A minibinder against a PepSY-like domain

A methionine in a target loop, with a phenylalanine beside it, lies against two helices of the starting binder. Around it are nonpolar strand residues, a proline-bearing loop and several acidic side chains. The target is a beta-lactamase-inhibitor-like PepSY-like domain-containing protein from Gammaproteobacteria, and the 94-residue binder meets it mainly through helices 3 and 4. Every structure and binding change here is computed, and none is measured.

Target sequence: MHKLLLSLCLIFLSISANAEKIGKEGIPTTIMDQIYKKHPNALDFAAEKKSHFAQELLKIYYKEGEEKFVDYYRTDGHFFVSGLIIAADDMMFTDSKEKLKADFKDYHVKQAVLVVNPNGAGEEFDVVLETGGKSWNVLIDKKGNLEKTEVE

Starting binder: EELTEEEIKEREQKDKLEELLEILLEIVESDEAADELDEVEEVIEEMIERRSPVAKQLAKFLSAVREARENGDDAKVKRKLKIFLLFIKILKAF

Predicted structure:
Amino acid sequence: MHKLLLSLCLIFLSISANAEKIGKEGIPTTIMDQIYKKHPNALDFAAEKKSHFAQELLKIYYKEGEEKFVDYYRTDGHFFVSGLIIAADDMMFTDSKEKLKADFKDYHVKQAVLVVNPNGAGEEFDVVLETGGKSWNVLIDKKGNLEKTEVE
Amino acid sequence: EELTEEEIKEREQKDKLEELLEILLEIVESDEAADELDEVEEVIEEMIERRSPVAKQLAKFLSAVREARENGDDAKVKRKLKIFLLFIKILKAF
Repeated sequence: MHKLLLSLCLIFLSISANAEKIGKEGIPTTIMDQIYKKHPNALDFAAEKKSHFAQELLKIYYKEGEEKFVDYYRTDGHFFVSGLIIAADDMMFTDSKEKLKADFKDYHVKQAVLVVNPNGAGEEFDVVLETGGKSWNVLIDKKGNLEKTEVE
Repeated sequence: EELTEEEIKEREQKDKLEELLEILLEIVESDEAADELDEVEEVIEEMIERRSPVAKQLAKFLSAVREARENGDDAKVKRKLKIFLLFIKILKAF
């Protein structure tokens, strides 16, 4: 007697989330319209889905002139916050640098985003770093506290 | 029609951000910063008194610029001023 299909180990979509690049055509039109309103000459669009700031977001990368931006949108198309891509040496706040050194010892910053929020709340930096052959997403708040997630 | 208290605070913040932007553009163009950084500080102190939610972060940018200047690192001063200016431009666009 068998029951047929026991199937169901749950679906662990535990994709350890390597951010997959999404091209410009995969970005919702309502989001593109909002970005073009502020940056009419924006180029080089890419996007990725991320669980950031306690929610699922689209991170939208683009350039205008010499500046590189990351805008964060909720999946329903509502704007959340903006970011400016900066060099690691330009992460200006001493507490953040000291906390990173304490937690990650010998690390290399692959991307640093200065988060811009007019409400003064939330994280100041969104960082991707590498240490020991592993990559980490690190959010740094205004007090220097870190939220760390390993990315394979 | 009367503005709400929140709308008044938002307008005050935008006015101060515009003032900061004007001062910072002049600093970047002139390559001479000493007295004009004091003006930046005065505006930020007013924003702190008015409880602007971004004022403390703006003060961190000013401190970073002054530290680079005290170290004599002119290239860092220019980079930090540019980032400060871009941060204000993005805030103003909200």

1. Arg79Thr replaces a helix 4 arginine that forms a salt bridge with target Asp90. The variant should, by prediction, bind far less tightly than the starting design. Thr79 only grazes target Leu114, the binder shifts, and helix 3 loses its polar bonds to target Glu124 and Lys142. The salt bridge may help hold the whole binder in register.

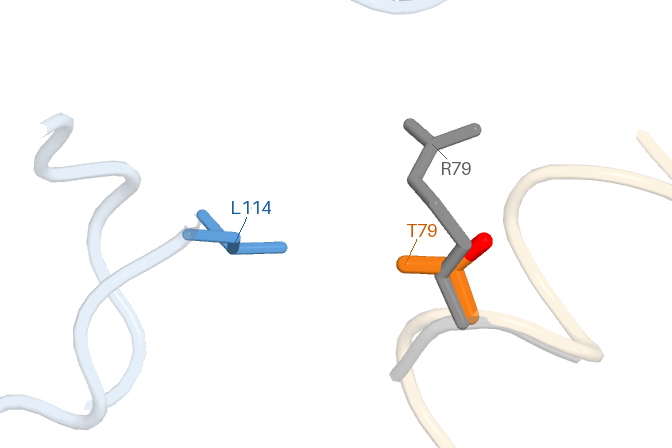
Arg79Thr near target Leu114, with the old binder overlaid on the new pose, the old side chain gray, the new one orange and the target blue. Dashes in these pictures mark polar contacts in a single prediction; some don't hold up in repeat predictions, and the text doesn't count them.

2. Lys82Phe + Leu91Lys + Phe94Met changes a lysine paired with target Glu66 and Glu67, a leucine against target Val116 and Pro118, and a terminal phenylalanine against target Phe79 and Pro118. Predicted affinity is much lower than at the start. Phe82 finds no steady partner, although Lys91 hydrogen-bonds to the target backbone at Asn117 and Gly120, and Met94 lies along Val116, Asn117 and Pro118. Lost salt bridges and rearranged loop packing could both contribute.

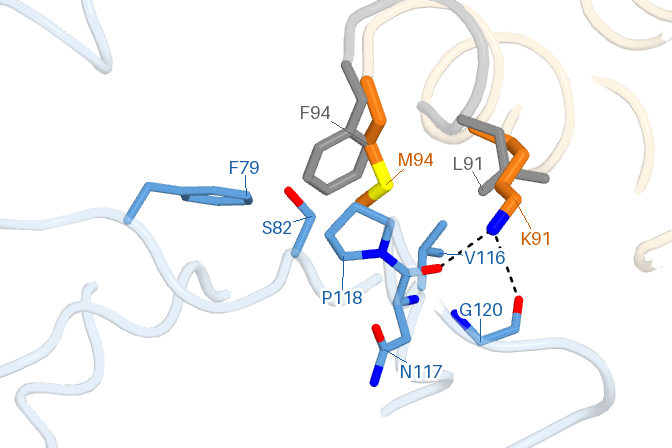
Phe94Met and Leu91Lys near target Phe79, Val116, Asn117, Pro118 and Gly120.

3. Gln57His alters a helix 3 glutamine that touches and hydrogen-bonds to target Glu124. Scoring suggests essentially unchanged binding, so the starting design stays. His57 rests against target Phe93 and Glu124 without the hydrogen bond, which is either dispensable or offset by the ring's packing.

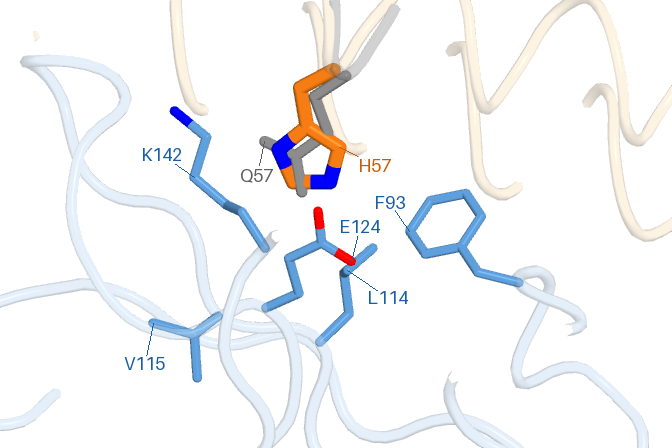
Gln57His beside target Phe93 and Glu124.

4. Phe61Tyr + Ile83Thr + Leu91Arg changes three nonpolar residues. Phe61 contacts target Met92, Phe93 and Leu114; Ile83 contacts target Ile86, Asp90 and Met92; and Leu91 contacts target Val116 and Pro118. This variant is expected to bind far less tightly than the starting design. Tyr61 loses Leu114 and Thr83 hardly reaches its neighbours, while Arg91 keeps its packing and adds a hydrogen bond to the Pro118 backbone. Thinner packing is a plausible cause, but no one substitution can be blamed.

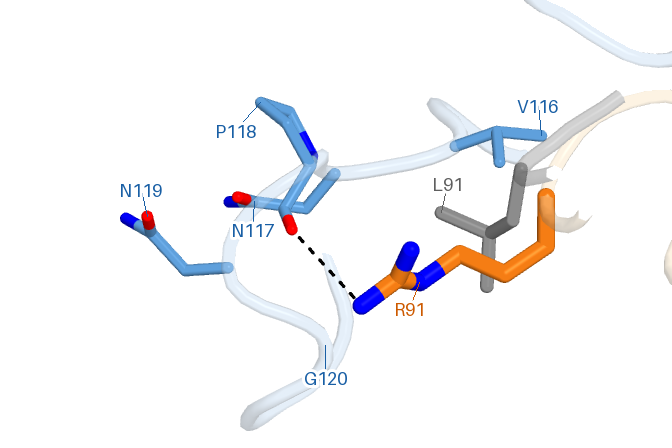
Leu91Arg beside target Val116, Asn117 and Pro118.

5. Ile83Lys changes only the helix 4 isoleucine lying against target Ile86, Asp90 and Met92. Modelled affinity falls far below that of the start. Lys83 retains just Ile86, and a new salt bridge from binder Lys80 to target Asp90 does not compensate. Even with an acid nearby, this position seems to need nonpolar bulk.

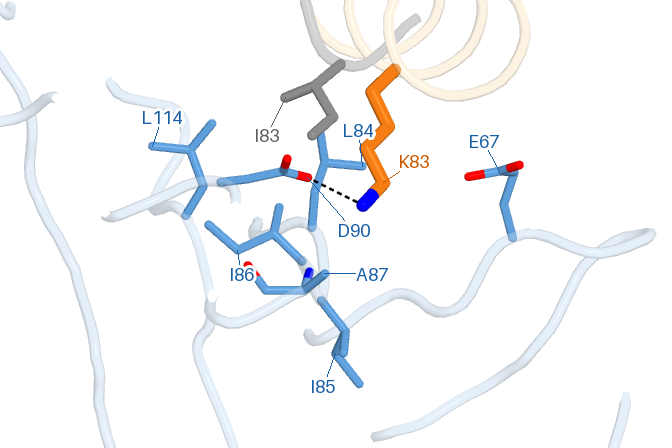
Ile83Lys near target Leu84, Ile86 and Asp90.

6. Gln57Glu + Ile83Asn + Leu86Pro replaces the glutamine at target Glu124, the same isoleucine, and a leucine against target Glu67 and Leu84. Scoring suggests much poorer binding, and no reliable pose emerges. There are no contacts to interpret, but an acid facing an acid, a polar residue at 83 and a proline within helix 4 are all plausible liabilities.

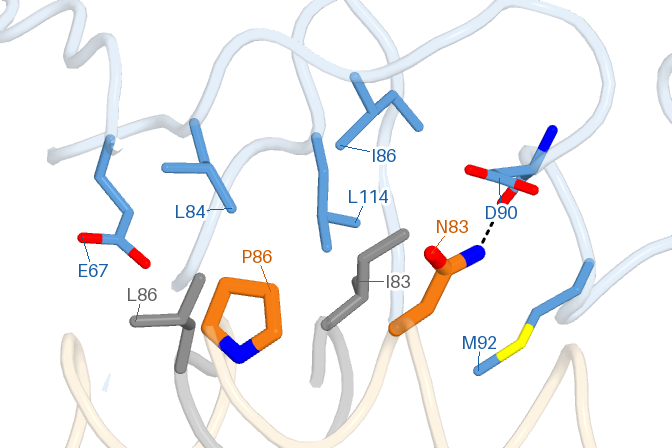
Ile83Asn and Leu86Pro with target Glu67, Leu84, Ile86, Asp90 and Met92.

7. Phe87Tyr adds a hydroxyl to the helix 4 ring lying on target Leu114 and Val116. The variant is predicted to bind more tightly than the start and becomes the best design so far. Tyr87 touches the same two residues and shows no new hydrogen bond, so the contacts do not explain the gain.

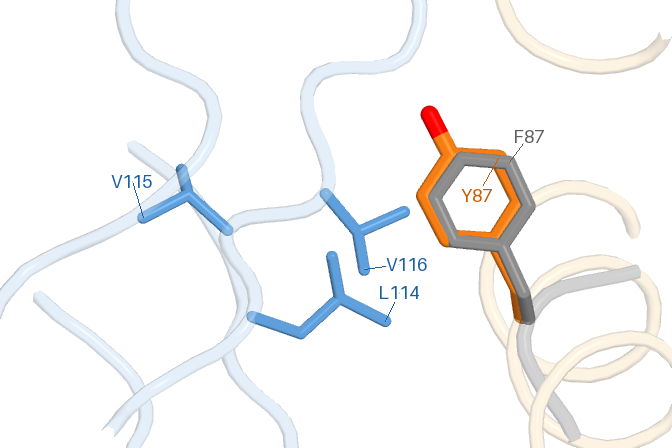
Phe87Tyr over target Leu114, Val115 and Val116.

8. Lys60Arg, made on the Tyr87 design, replaces a helix 3 lysine that leans on target Phe93, pairs with Glu124 and hydrogen-bonds to the Lys142 backbone. Computed affinity is similar, and the substitution is not kept. Arg60 preserves the packing and salt bridge but loses the backbone bond. Either long, positive side chain appears to serve.

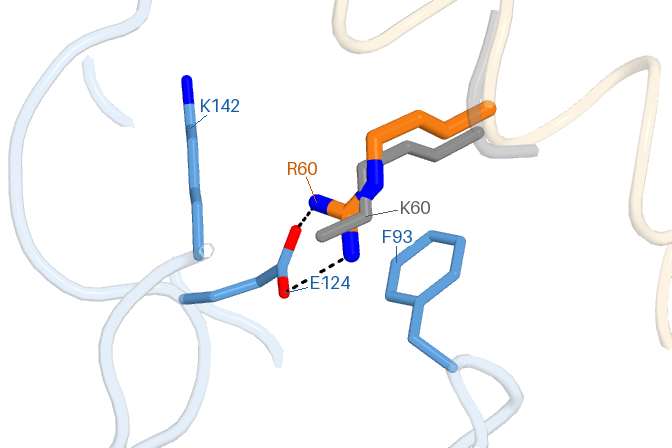
Lys60Arg among target Phe93, Glu124 and Lys142.

9. Asp31Gly + Phe61Met + Lys80Trp changes a loop aspartate with no steady target contact, the phenylalanine on target Met92, Phe93 and Leu114, and a lysine touching Met92. Scoring suggests better binding, and all three join Tyr87 in the best design so far. Trp80 lies against target Met92 and Asp90 and hydrogen-bonds to the latter. Met61 keeps Met92 and Phe93, Gly31 makes no steady contact, and binder Ile83 gains target Leu84. An indole suits a mixed site, offering a broad nonpolar face and an NH donor, but these substitutions are never separated, so the credit belongs to the set.

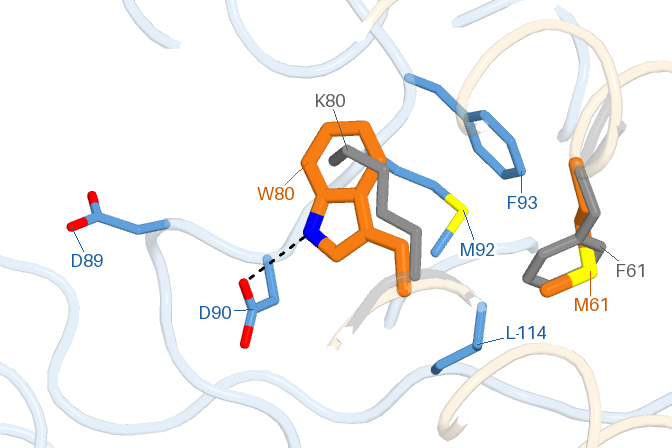
Phe61Met and Lys80Trp around target Asp90, Met92 and Phe93.

10. Tyr87Asp replaces the ring on target Leu114 and Val116 with a short acid. The variant is expected to bind far less tightly than the best design so far. The binder shifts, and Asp87 leaves both residues and ends up close to target Glu123. Lost nonpolar cover and charge repulsion probably act together.

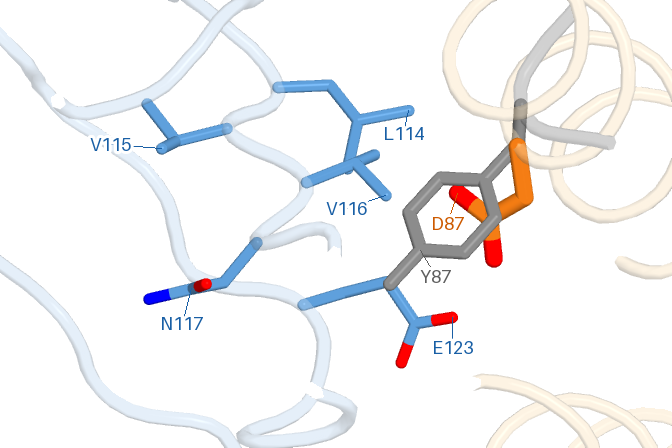
Tyr87Asp near target Leu114, Val116 and Glu123.

11. Gln13Arg changes a helix 1 residue that just brushes target Pro118. Predicted affinity is about the same, and Gln13 stays. Arg13 has no lasting contact with the target, as fits a position at the margin of the site.

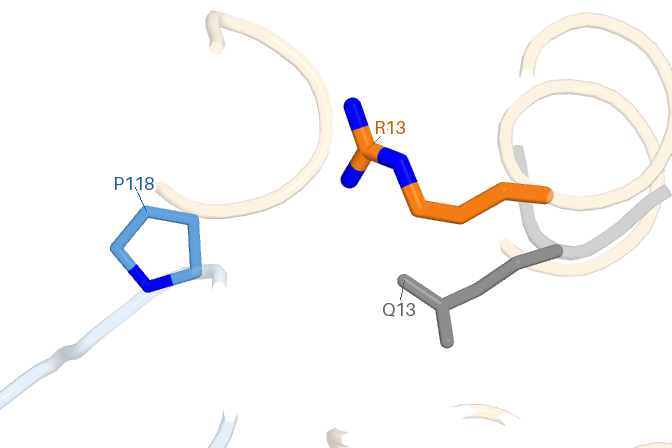
Gln13Arg near target Pro118.

12. Lys60Arg + Arg79Tyr + Lys82Arg alters the lysine at target Phe93, Glu124 and Lys142, the arginine paired with target Asp90, and a lysine now only skimming target Glu66 and Glu67. Scoring suggests much poorer binding than for the best design so far. Arg60 forms salt bridges with target Asp95 and Glu124, and Arg82 with Glu67. Tyr79, however, trades Asp90 for a hydrogen bond to the target's Ala87 backbone, and binder Trp80 loses its bond to Asp90. Since Lys60Arg alone is neutral and Arg79Thr is costly, position 79 is the leading suspect, though it is not isolated here.

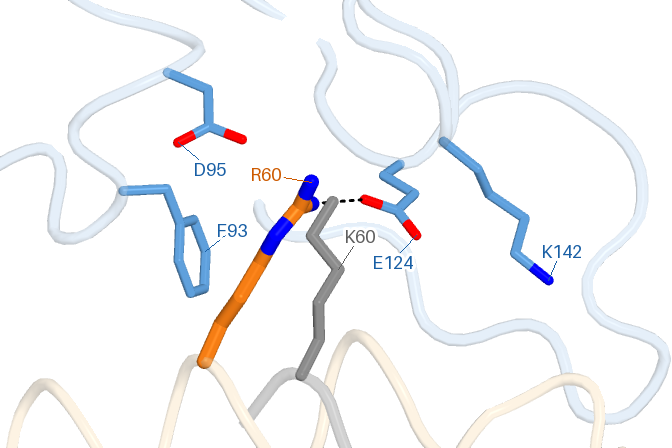
Lys60Arg with target Phe93, Asp95, Glu124 and Lys142.

13. Ile48Met changes a helix 2 residue with no steady target contact. The variant is predicted to bind about as well as the best design so far and is not carried forward. Met48 also stays clear of the target, so this nonpolar exchange probably leaves the interface undisturbed.

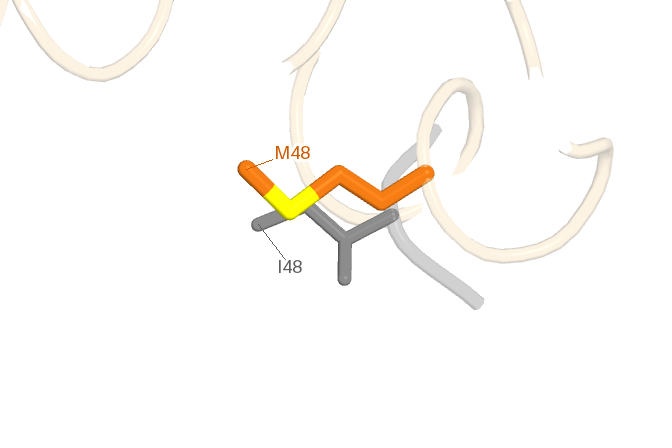
Ile48Met, with no target residue close enough to be drawn.

14. Ile90Met replaces the helix 4 isoleucine against target Phe69 and Val116. Modelled affinity is similar, and Ile90 stays. Met90 keeps both partners and reaches target Ser82 and Gly83, while binder Gln57 loses its hydrogen bond. The patch seems to accept a longer, flexible side chain without rewarding it.

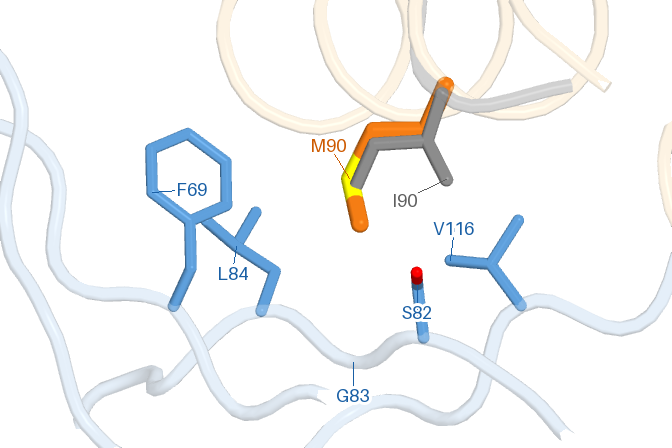
Ile90Met among target Phe69, Ser82, Gly83 and Val116.

15. Glu67Asp shortens a binder helix 3 acid that lightly touches target Thr94. Scoring suggests unchanged binding, and the substitution is not kept. Asp67 has no steady contact, and binder Gln57 again loses its bond to target Glu124. Neither interaction appears to carry much weight.

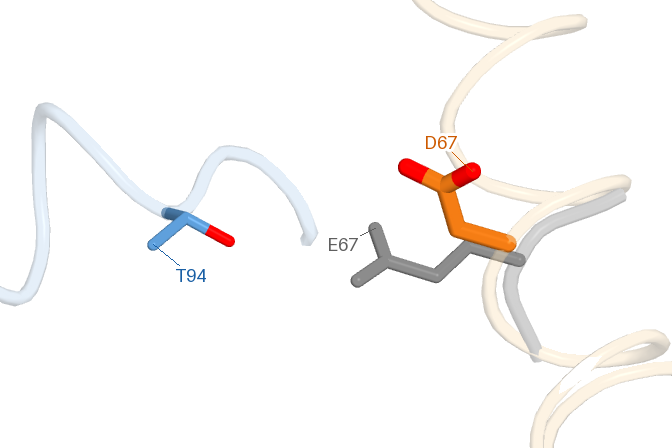
Binder Glu67Asp near target Thr94.

16. Pro53Thr changes the loop proline just before helix 3, which rests on target Asn119. The variant should, by prediction, bind about as tightly as the best design so far, which stays in place. Thr53 keeps the contact and hydrogen-bonds to the Asn119 backbone, but binder Val54 leaves target Pro118 and Gln57 leaves target Glu124. Gains and losses may simply cancel.

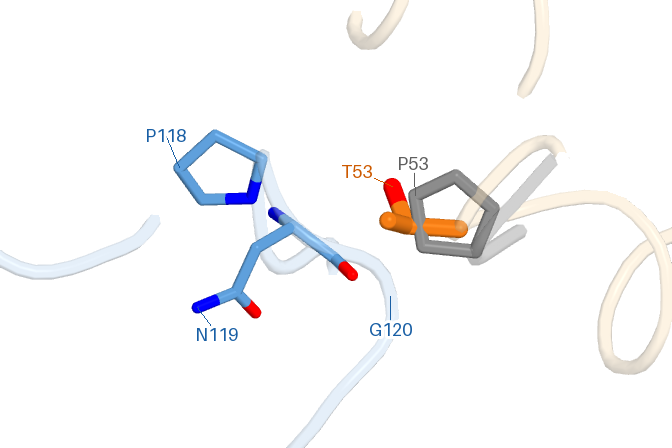
Pro53Thr beside target Pro118, Asn119 and Gly120.

17. Gln13Met + Met61Glu + Ile90Trp changes the glutamine brushing target Pro118, the methionine on target Met92 and Phe93, and the isoleucine on target Phe69 and Val116. Predicted affinity is much lower, and the complex cannot be modelled with confidence. A charge against nonpolar residues at 61 or excessive bulk at 90 could be responsible, but both are conjecture.

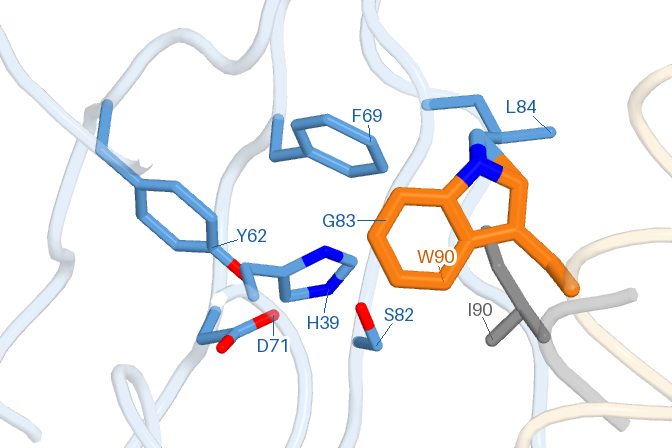
Ile90Trp with target Phe69, Ser82, Gly83 and Leu84.

18. Lys60Met + Met61Leu + Leu86Asn replaces the lysine at target Phe93, Glu124 and Lys142, the methionine on target Met92 and Phe93, and the leucine on target Glu67 and Leu84. Scoring suggests much poorer binding than for the best design so far. Met60 touches target Phe93 and Glu123 but cannot form a salt bridge, Leu61 merely grazes Leu114, and Asn86 keeps only Leu84. Helix 3 thus loses both charge pairing and packing, a likely cause, although the individual shares are unknown.

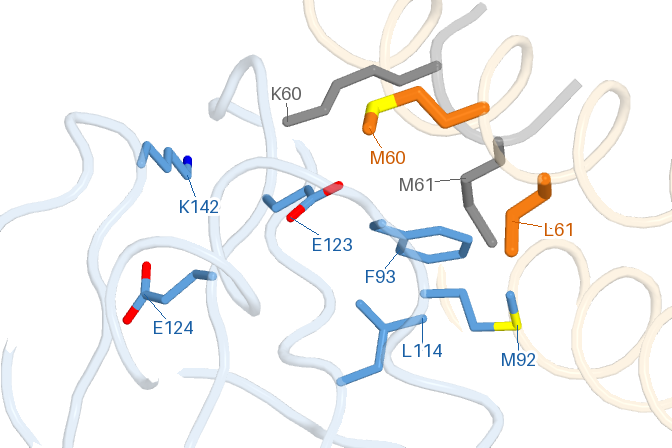
Lys60Met and Met61Leu near target Met92, Phe93, Leu114, Glu123 and Glu124.

The best design overall is design 9, carrying Asp31Gly + Phe61Met + Lys80Trp + Phe87Tyr. It is predicted to bind more tightly than the start, with a confidently modelled interface.

Final binder: EELTEEEIKEREQKDKLEELLEILLEIVESGEAADELDEVEEVIEEMIERRSPVAKQLAKMLSAVREARENGDDAKVKRWLKIFLLYIKILKAF

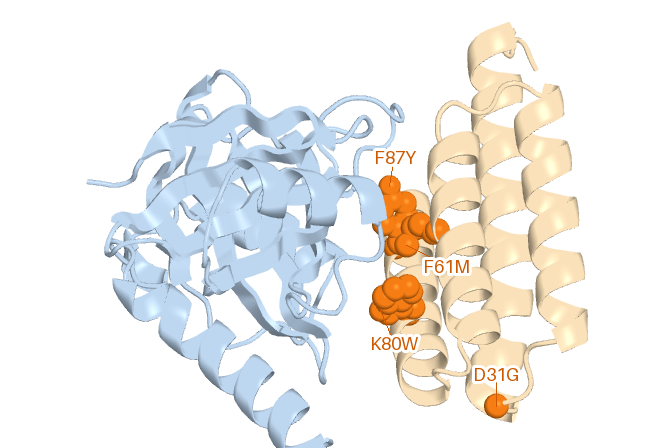
The final complex, with the target pale blue, the binder pale orange and the side chains that differ from the start as orange spheres.

The predictions favor a binder that covers this target's nonpolar surface and meets the surrounding acids with a few well-placed positive charges. The clearest preferences are on helix 4: arginine at 79 for target Asp90, isoleucine at 83 against target Ile86 and Met92, and an aromatic ring at 87 over target Leu114 and Val116, with tyrosine ahead of phenylalanine. Tryptophan at 80 and methionine at 61 flank target Met92 and are favored as a set with Gly31. Position 60 takes lysine or arginine for target Glu124, and 90 takes isoleucine or methionine against target Phe69 and Val116. Leu86, Leu91 and Phe94 complete the binder's nonpolar face, though none is tested alone.

The predictions are indifferent to the single substitutions tried at 13, 48, 53, 57 and 67. They disfavor removing Arg79, putting lysine at 83 or putting an acid at 87. On the weaker evidence of combined substitutions, they also warn against an acid at 61, a proline or polar residue at 86, and tryptophan at 90. Extra polar bonds at the rim do not rescue predicted binding in the designs that give up central packing or the Arg79 salt bridge.